The target is a CRM domain-containing protein from Gammaproteobacteria.

Target sequence: MELNEAQRKRLRGRAHDLHPVVMIGQHGLKPTVLEEISSALDHHQLIKIKLNVGDRDLRDEMIEQVTQYSQSQLIQRIGNVAVLYRRNPDRPDILKEAI

Starting minibinder sequence: MTWVERMGILIDELLSYLSKKSEAYKKLEKIKERLKRVDERKHPEKLLMVYIMVYVIVVLHIRKNPKFKEKKEAILEKLEKVADEVEREVERRQ

Backbone model:
Amino acid sequence: MELNEAQRKRLRGRAHDLHPVVMIGQHGLKPTVLEEISSALDHHQLIKIKLNVGDRDLRDEMIEQVTQYSQSQLIQRIGNVAVLYRRNPDRPDILKEAI
Amino acid sequence: MTWVERMGILIDELLSYLSKKSEAYKKLEKIKERLKRVDERKHPEKLLMVYIMVYVIVVLHIRKNPKFKEKKEAILEKLEKVADEVEREVERRQ
């Protein structure tokens, strides 16, 4: 739950080469996108999502709601890309994996 | 009636069941203000974002209250019908 700044910096570094796994704001947008995000967090613990909405205020509100729904932490937001983290204790801890 | 107007009426209905001091009320009010600014002819996809945000608020903040269960489901079904119409138009443009 509580990430210190060193952990956040490490997660930002690990996120650098990720490709978005979920796109919000394109065609076929339904509440099932929320389940896609939760499933991706279960599998990967650290994911990148893209919000294809030109309205910055709607985008910011959507990110807040998504993190609340998924109980994830916002690690980074650059433009229309958000990096989310949620620990899955049934998987290896990515913060203990080098590099 | 426009999609913006229909969604606004439904959001107002949700607001009517909530204390003005609740987090859900404050969040829905903010979303309603942003909804009013949507040009649905130019950017109908923004209405799908509004729908999902209202859905999240209902699920996280309203669903646990048994007093609202039946009314909440009815309002969500009506919102989904508006969202389905919007999604068909968004797909048609592609």

Every structure and binding outcome here is a computed prediction, with no experimental measurement behind it.

## Candidate 1: Tyr51→Leu

Tyr51, on the binder's third helix, rested against target Pro31. After Tyr51→Leu, the binder showed a loss in predicted affinity relative to the starting design, and the edit was dropped. The variant could not be placed reliably on the target. Leucine may be a poor substitute for a flat aromatic ring, a common packing partner for proline.

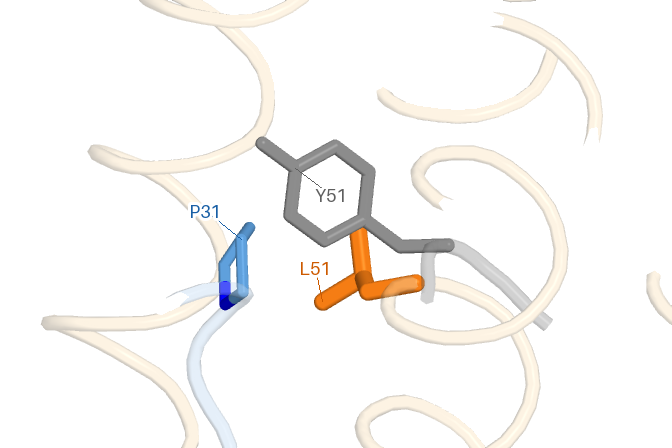
Tyr51→Leu beside target Pro31, with the old side chain in gray, the new one in orange and the target in blue. Only one of the repeated predictions is pictured each time, with dashes for its possible hydrogen bonds; the text follows the consensus of the predictions, so the two can differ.

## Candidate 2: Tyr55→Ile

One turn along the helix, binder Tyr55 lay against target Pro31 and Leu34. The Tyr55→Ile variant's predicted affinity decreased sharply, so tyrosine stayed. No dependable bound structure emerged. Although hydrophobic, isoleucine is shorter and branches near the backbone, and it probably could not cover the same patch.

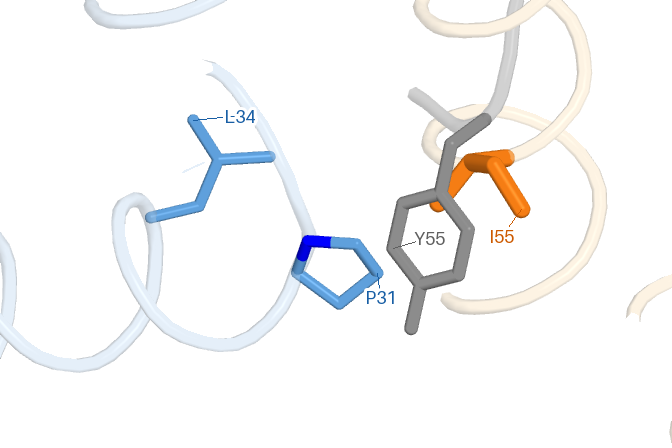
Tyr55→Ile with target Pro31 and Leu34.

## Candidate 3: Lys30→His + Val56→Tyr

Binder Lys30, on the second helix, grazed target Glu61, while binder Val56, on the third, sat among target Leu34, Gln65 and Tyr69. Modelled against the target, the double variant gave a large loss in affinity and was set aside. Its placement was uncertain. Tyrosine may have overfilled the space around valine, but the effects of the two edits could not be separated.

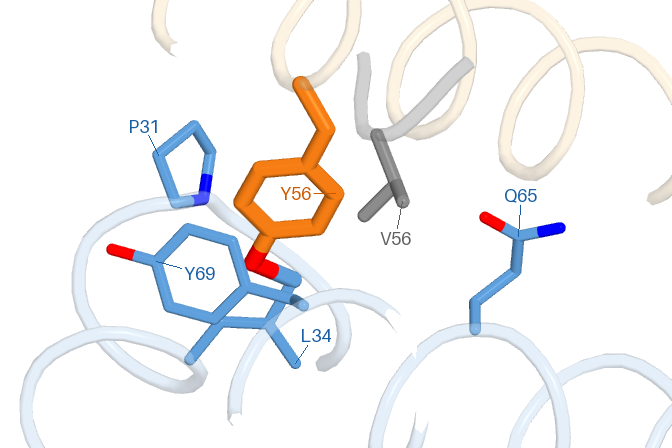
Val56→Tyr with target Pro31, Leu34, Gln65 and Tyr69.

## Candidate 4: Val56→His

This edit changed only the valine that met target Leu34, Gln65 and Tyr69. Against the best design so far, still the starting sequence, the Val56→His variant lost heavily on predicted affinity. It had no trustworthy binding arrangement. A larger, polar ring plausibly fitted badly where a compact nonpolar group had been.

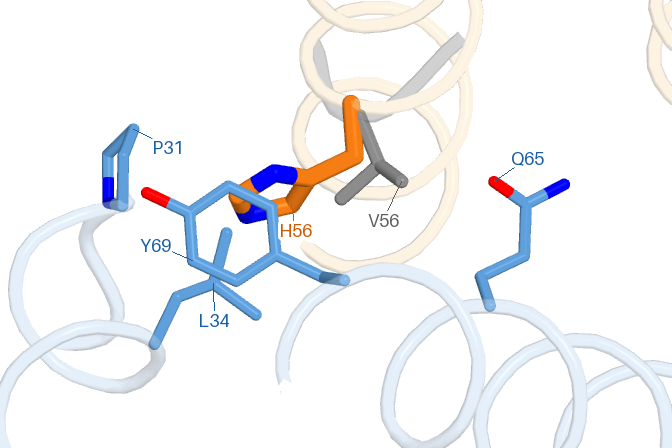
Val56→His laid onto the earlier design's pose, with target Pro31, Leu34, Gln65 and Tyr69.

## Candidate 5: Met49→Trp + Ile52→Glu

On the third helix, binder Met49 reached target Ile24, Leu29, Val53 and Met62, and binder Ile52 met target Leu29, Lys30, Leu34 and Met62. Together, these edits were predicted to strongly disfavor binding, and neither was kept. The complex could not be modelled with confidence. Burying glutamate's charge on such an oily surface is a likely cause, though tryptophan's bulk could also have mattered.

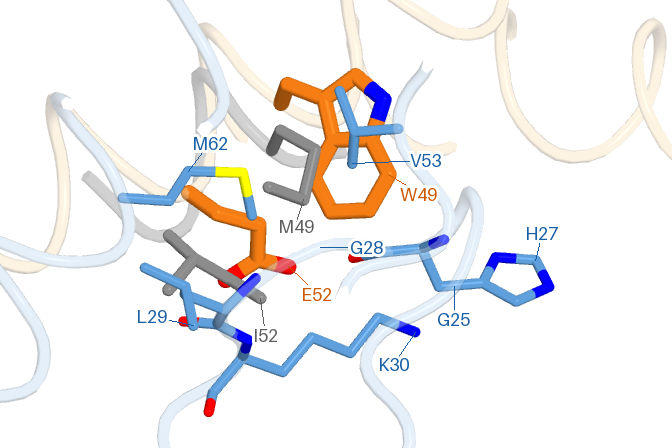
Met49→Trp + Ile52→Glu with target residues including Leu29, Lys30, Val53 and Met62.

## Candidate 6: Ser22→Thr

Ser22 sat in a binder loop, without lasting contact with the target. Ser22→Thr left predicted affinity about as it was and was not adopted. Threonine made no steady contact either, consistent with a conservative change away from the interface.

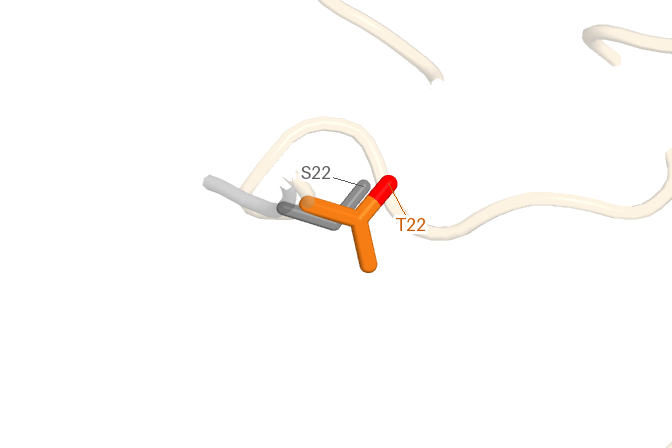
Ser22→Thr, with no target residue near enough to draw.

## Candidate 7: Val56→Gln

Glutamine replaced the binder valine lying against target Leu34, Gln65 and Tyr69. After Val56→Gln, the binder showed a large loss in predicted affinity, and the starting design stood. No reliable complex was obtained. Tyrosine, histidine and glutamine are all larger and more polar than valine, which suggests a need for something small and nonpolar without showing which property matters more.

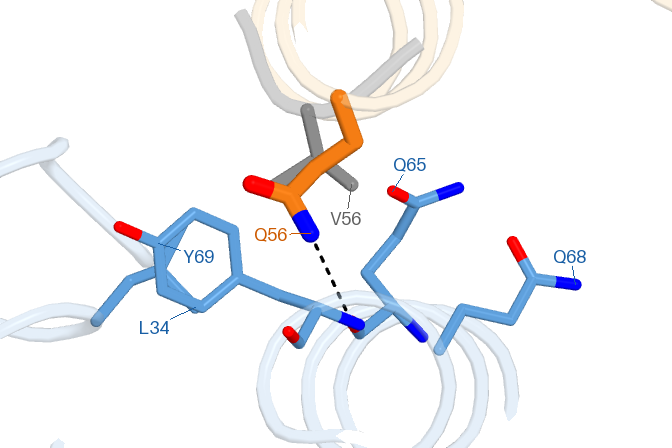
Val56→Gln with target Leu34, Gln65, Gln68 and Tyr69.

## Candidate 8: Lys46→His

Lys46, early in the binder's third helix, touched target Asp55 and Leu58 and formed a salt bridge with the aspartate. The Lys46→His variant's predicted affinity increased, making it the best design so far. Histidine kept the contact with Leu58 but gave up Asp55. The contacts alone do not explain the gain, though an exposed salt bridge often contributes little because water competes for both charges.

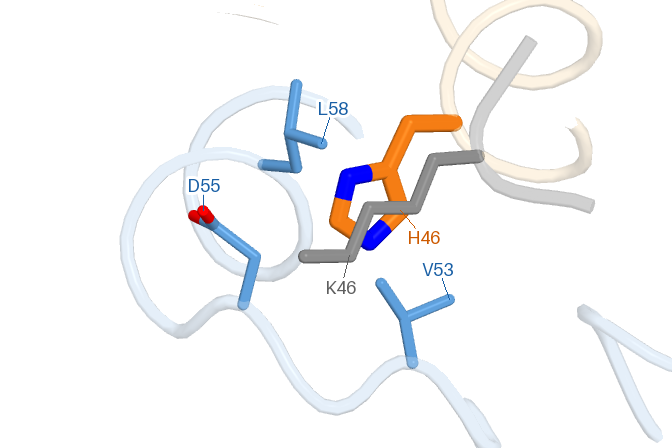
Lys46→His with target Val53, Asp55 and Leu58.

## Candidate 9: Ile52→Met

Binder Ile52 nestled against target Leu29, Lys30, Leu34 and Met62. Modelled against the target, Ile52→Met gave a loss in affinity and was discarded. Methionine retained the leucines and Met62 but traded target Lys30 for Val33. Since the surroundings stayed hydrophobic, the cost may have come from replacing a rigid, branched shape with a flexible chain.

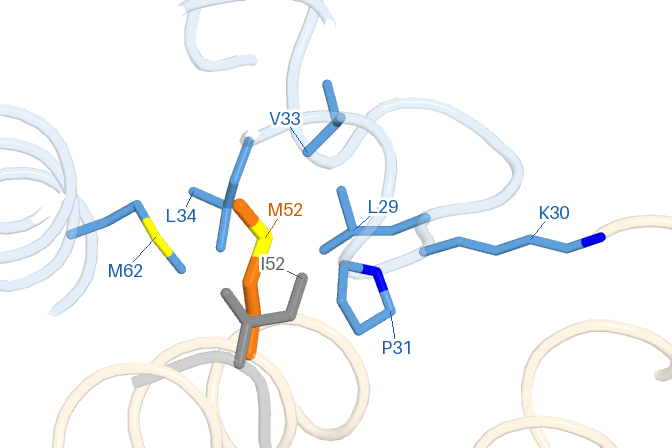
Ile52→Met with target Leu29, Lys30, Pro31, Val33, Leu34 and Met62.

## Candidate 10: Arg34→Pro

Arg34, on the binder's second helix, formed a salt bridge with target Asp55 and leaned on Leu58. Against the best design so far, the Arg34→Pro variant lost badly on predicted affinity and went no further. Its position on the target was unresolved. Proline cannot donate the backbone hydrogen bond a helix relies on, so it probably distorted the binder itself.

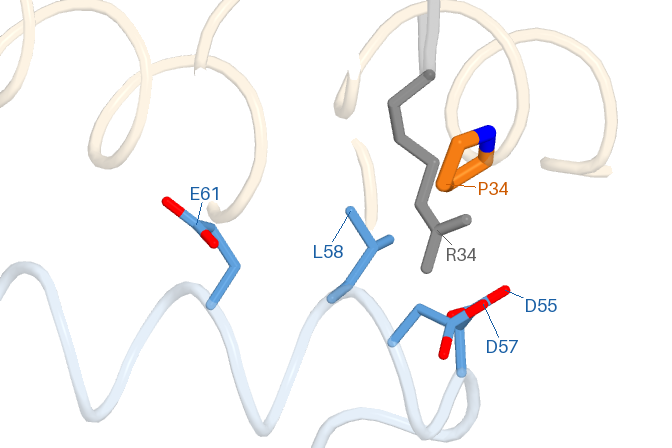
Arg34→Pro with target Asp55, Asp57, Leu58 and Glu61.

## Candidate 11: Met49→Phe + Tyr55→Trp

Binder Met49 occupied the patch formed by target Ile24, Leu29, Val53 and Met62, while binder Tyr55 covered target Pro31 and Leu34. The paired edits were predicted to favor binding, and both joined His46 in the best design so far.

Phe49 kept methionine's partners and added target Gly25. Trp55 kept tyrosine's and extended to target Tyr69, while binder Val56 lost touch with target Leu34. Broader aromatic surfaces probably filled these hydrophobic patches more fully, but neither edit was tested alone, so the credit belongs to the pair.

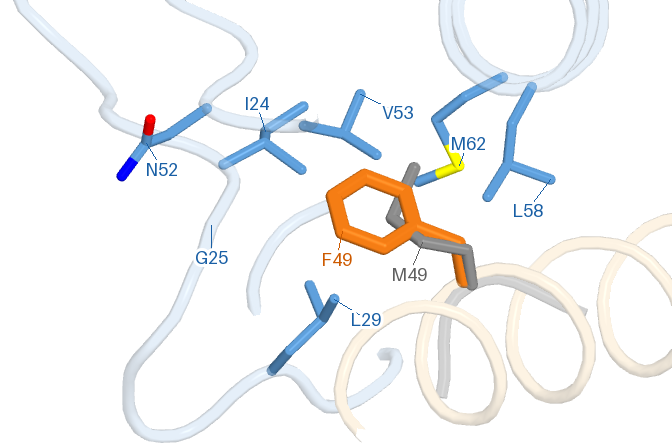
Met49→Phe with target residues including Ile24, Gly25, Leu29, Val53 and Met62.

## Candidate 12: Asn65→Asp

Asn65, in a binder loop, had no consistent partner on the target. Asn65→Asp left computed affinity essentially unchanged, and asparagine was retained. Aspartate found no partner either, so the added charge was presumably too remote to matter.

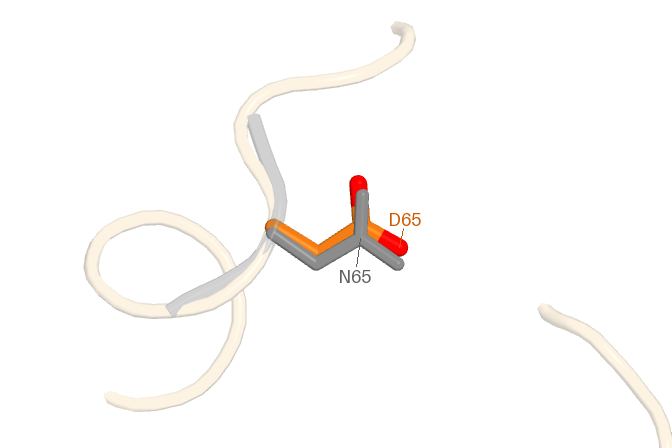
Asn65→Asp, with no target residue close enough to show.

## Candidate 13: Met53→Leu

Met53, midway along the binder's third helix, lay across target Glu61, Met62 and Gln65. After Met53→Leu, the binder showed a loss in predicted affinity, so methionine stayed. Leucine touched the same residues. Elsewhere, binder Val56 regained target Leu34, and binder Glu87 exchanged its packing against target Gly28 for a salt bridge with target Lys30. These shifts offer no clear explanation, though an unbranched chain may follow this surface better.

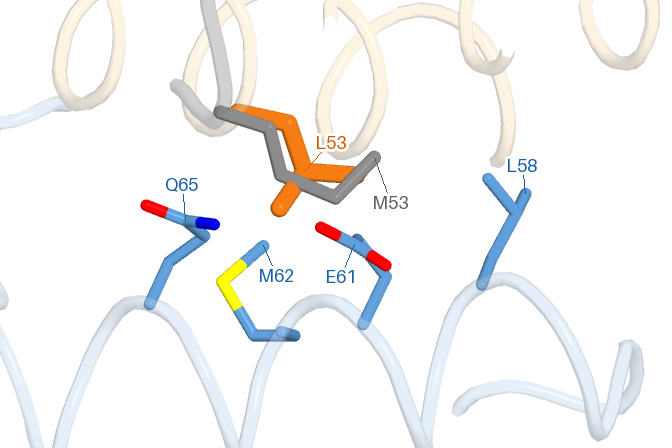
Met53→Leu with target Leu58, Glu61, Met62 and Gln65.

## Candidate 14: Tyr51→Phe + Val54→Ile

On the binder's third helix, Tyr51 touched target Pro31, while Val54 had no regular target contact. The double variant's predicted affinity decreased steeply, and both edits were dropped. Phe51 still met Pro31, and Ile54 stayed off the target.

On the binder's fourth helix, Asp84 lost its salt bridge to target Lys30, and Glu87 lost its hydrogen bond to the backbone of target Gly28. New packing appeared between binder Glu87 and target Lys30, and between binder Ile52 and target Leu34. Either the missing hydroxyl or the added bulk may have nudged the fourth helix.

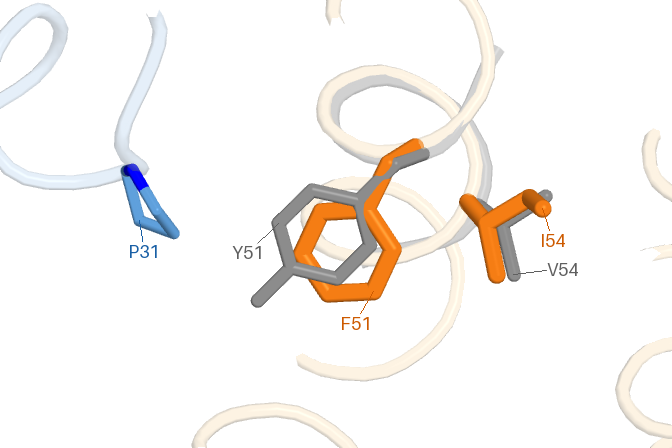
Tyr51→Phe + Val54→Ile with target Pro31.

## Candidate 15: Asp84→Glu

Binder Asp84 formed the fourth helix's salt bridge with target Lys30. Modelled against the target, Asp84→Glu gave no appreciable change in affinity and was not taken forward. The longer glutamate held no steady contact, suggesting that this bridge was dispensable and that its loss alone did not account for the previous result.

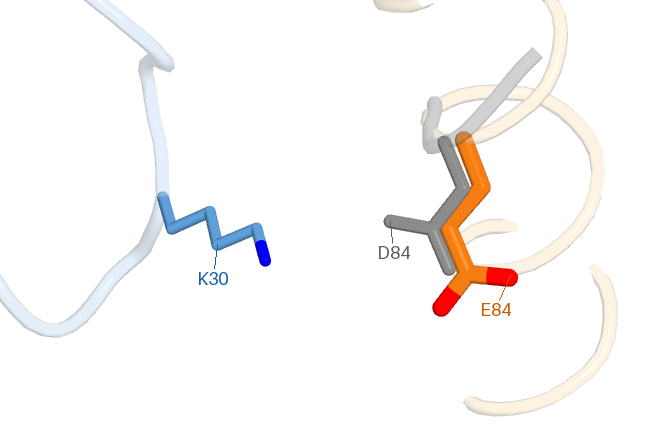
Asp84→Glu with target Lys30.

## Candidate 16: His46→Lys

Binder His46 rested on target Leu58, and this edit restored the original lysine with Phe49 and Trp55 now present. Against the best design so far, the His46→Lys variant lost on predicted affinity, so histidine remained. Lysine touched Leu58 and recovered its packing and salt bridge with target Asp55. Histidine was thus preferred in both backgrounds, perhaps because lysine costs more to immobilize and strip of water than the bridge repays.

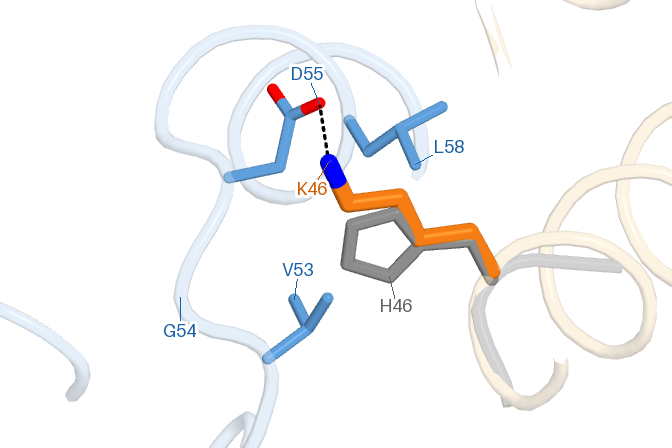
His46→Lys with target Val53, Gly54, Asp55 and Leu58.

## Candidate 17: Ile31→Asn + Met53→Tyr

Binder Ile31, on the second helix, had no persistent target contact, while binder Met53 spanned target Glu61, Met62 and Gln65. The combination was predicted to strongly disfavor binding and was rejected. Tyr53 held only Gln65, Asn31 found no partner, and the binder shifted on the target.

Binder Lys27, Leu48 and Phe49 lost their respective contacts with target Gln68, Leu29 and Ile24. Binder Arg34 gained a salt bridge to target Glu61, and binder Arg63 met target Tyr69. The rigid ring may have pushed the surfaces out of register, or asparagine may have loosened the binder's own packing.

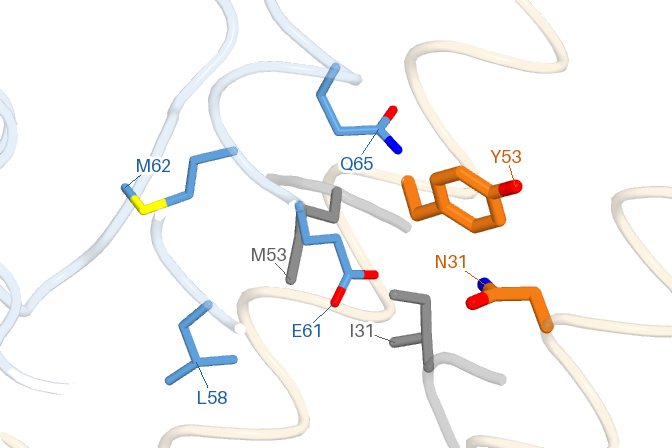
Ile31→Asn + Met53→Tyr with target Leu58, Glu61, Met62 and Gln65.

## Candidate 18: Arg34→Leu

In the best design so far, binder Arg34 only brushed target Leu58. Arg34→Leu improved predicted affinity and was kept. The new leucine settled against target Asp57, Leu58 and Glu61. Binder Lys30 also came to rest on Glu61, while binder Lys27 lost its hydrogen bond to target Gln68. Unlike proline, leucine suits a helix, and it probably covered Leu58 and the nonpolar stems of the acidic side chains better than arginine had.

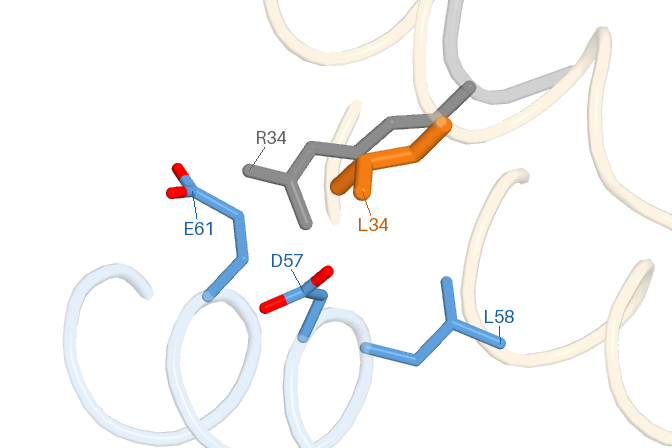
Arg34→Leu with target Asp57, Leu58 and Glu61.

## The resulting design

The best design overall carried Arg34→Leu + Lys46→His + Met49→Phe + Tyr55→Trp. It was predicted to bind far better than the starting design, and its interface was modelled with confidence.

Final sequence: MTWVERMGILIDELLSYLSKKSEAYKKLEKIKELLKRVDERKHPEHLLFVYIMVWVIVVLHIRKNPKFKEKKEAILEKLEKVADEVEREVERRQ

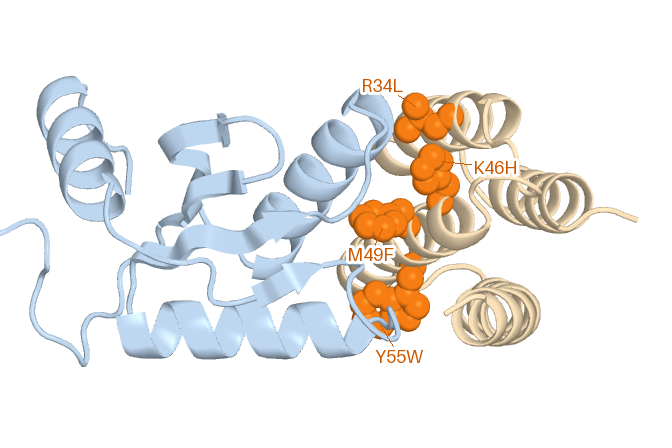
The final complex, with the target in pale blue, the binder in pale orange and side chains that differ from the start as orange spheres.

## What this target wants from a binder

The predictions favor a hydrophobic face on the binder's third helix, laid over target Ile24, Leu29, Pro31, Leu34, Val53, Met62 and Tyr69. On the binder, they favor large aromatics at 49 and 55 (phenylalanine and tryptophan, tested together), branched isoleucine at 52, flexible methionine at 53 and small, nonpolar valine at 56, with tyrosine retained at 51.

Around target Leu58, they favor histidine at binder position 46 and leucine at 34 over long, positively charged side chains, despite the acidic residues nearby. Polar contacts rimmed the final interface: binder Lys30, Arg37 and Asp84 formed salt bridges with target Glu61, Asp57 and Lys30, respectively, and binder Arg63 and Glu87 hydrogen-bonded to target Tyr69 and the Gly28 backbone. At binder positions 46 and 84, however, a salt bridge was a poor guide to predicted affinity.

The predictions argue against larger polar residues at binder position 56, aliphatic replacements for the rings at 51 and 55, and proline at 34. Glutamate at 52 and tyrosine at 53 are also suspect, though each was seen only alongside another edit. Even mild hydrophobic swaps at 52 and 53 lowered predicted affinity, so side-chain shape appears to matter along with nonpolar character.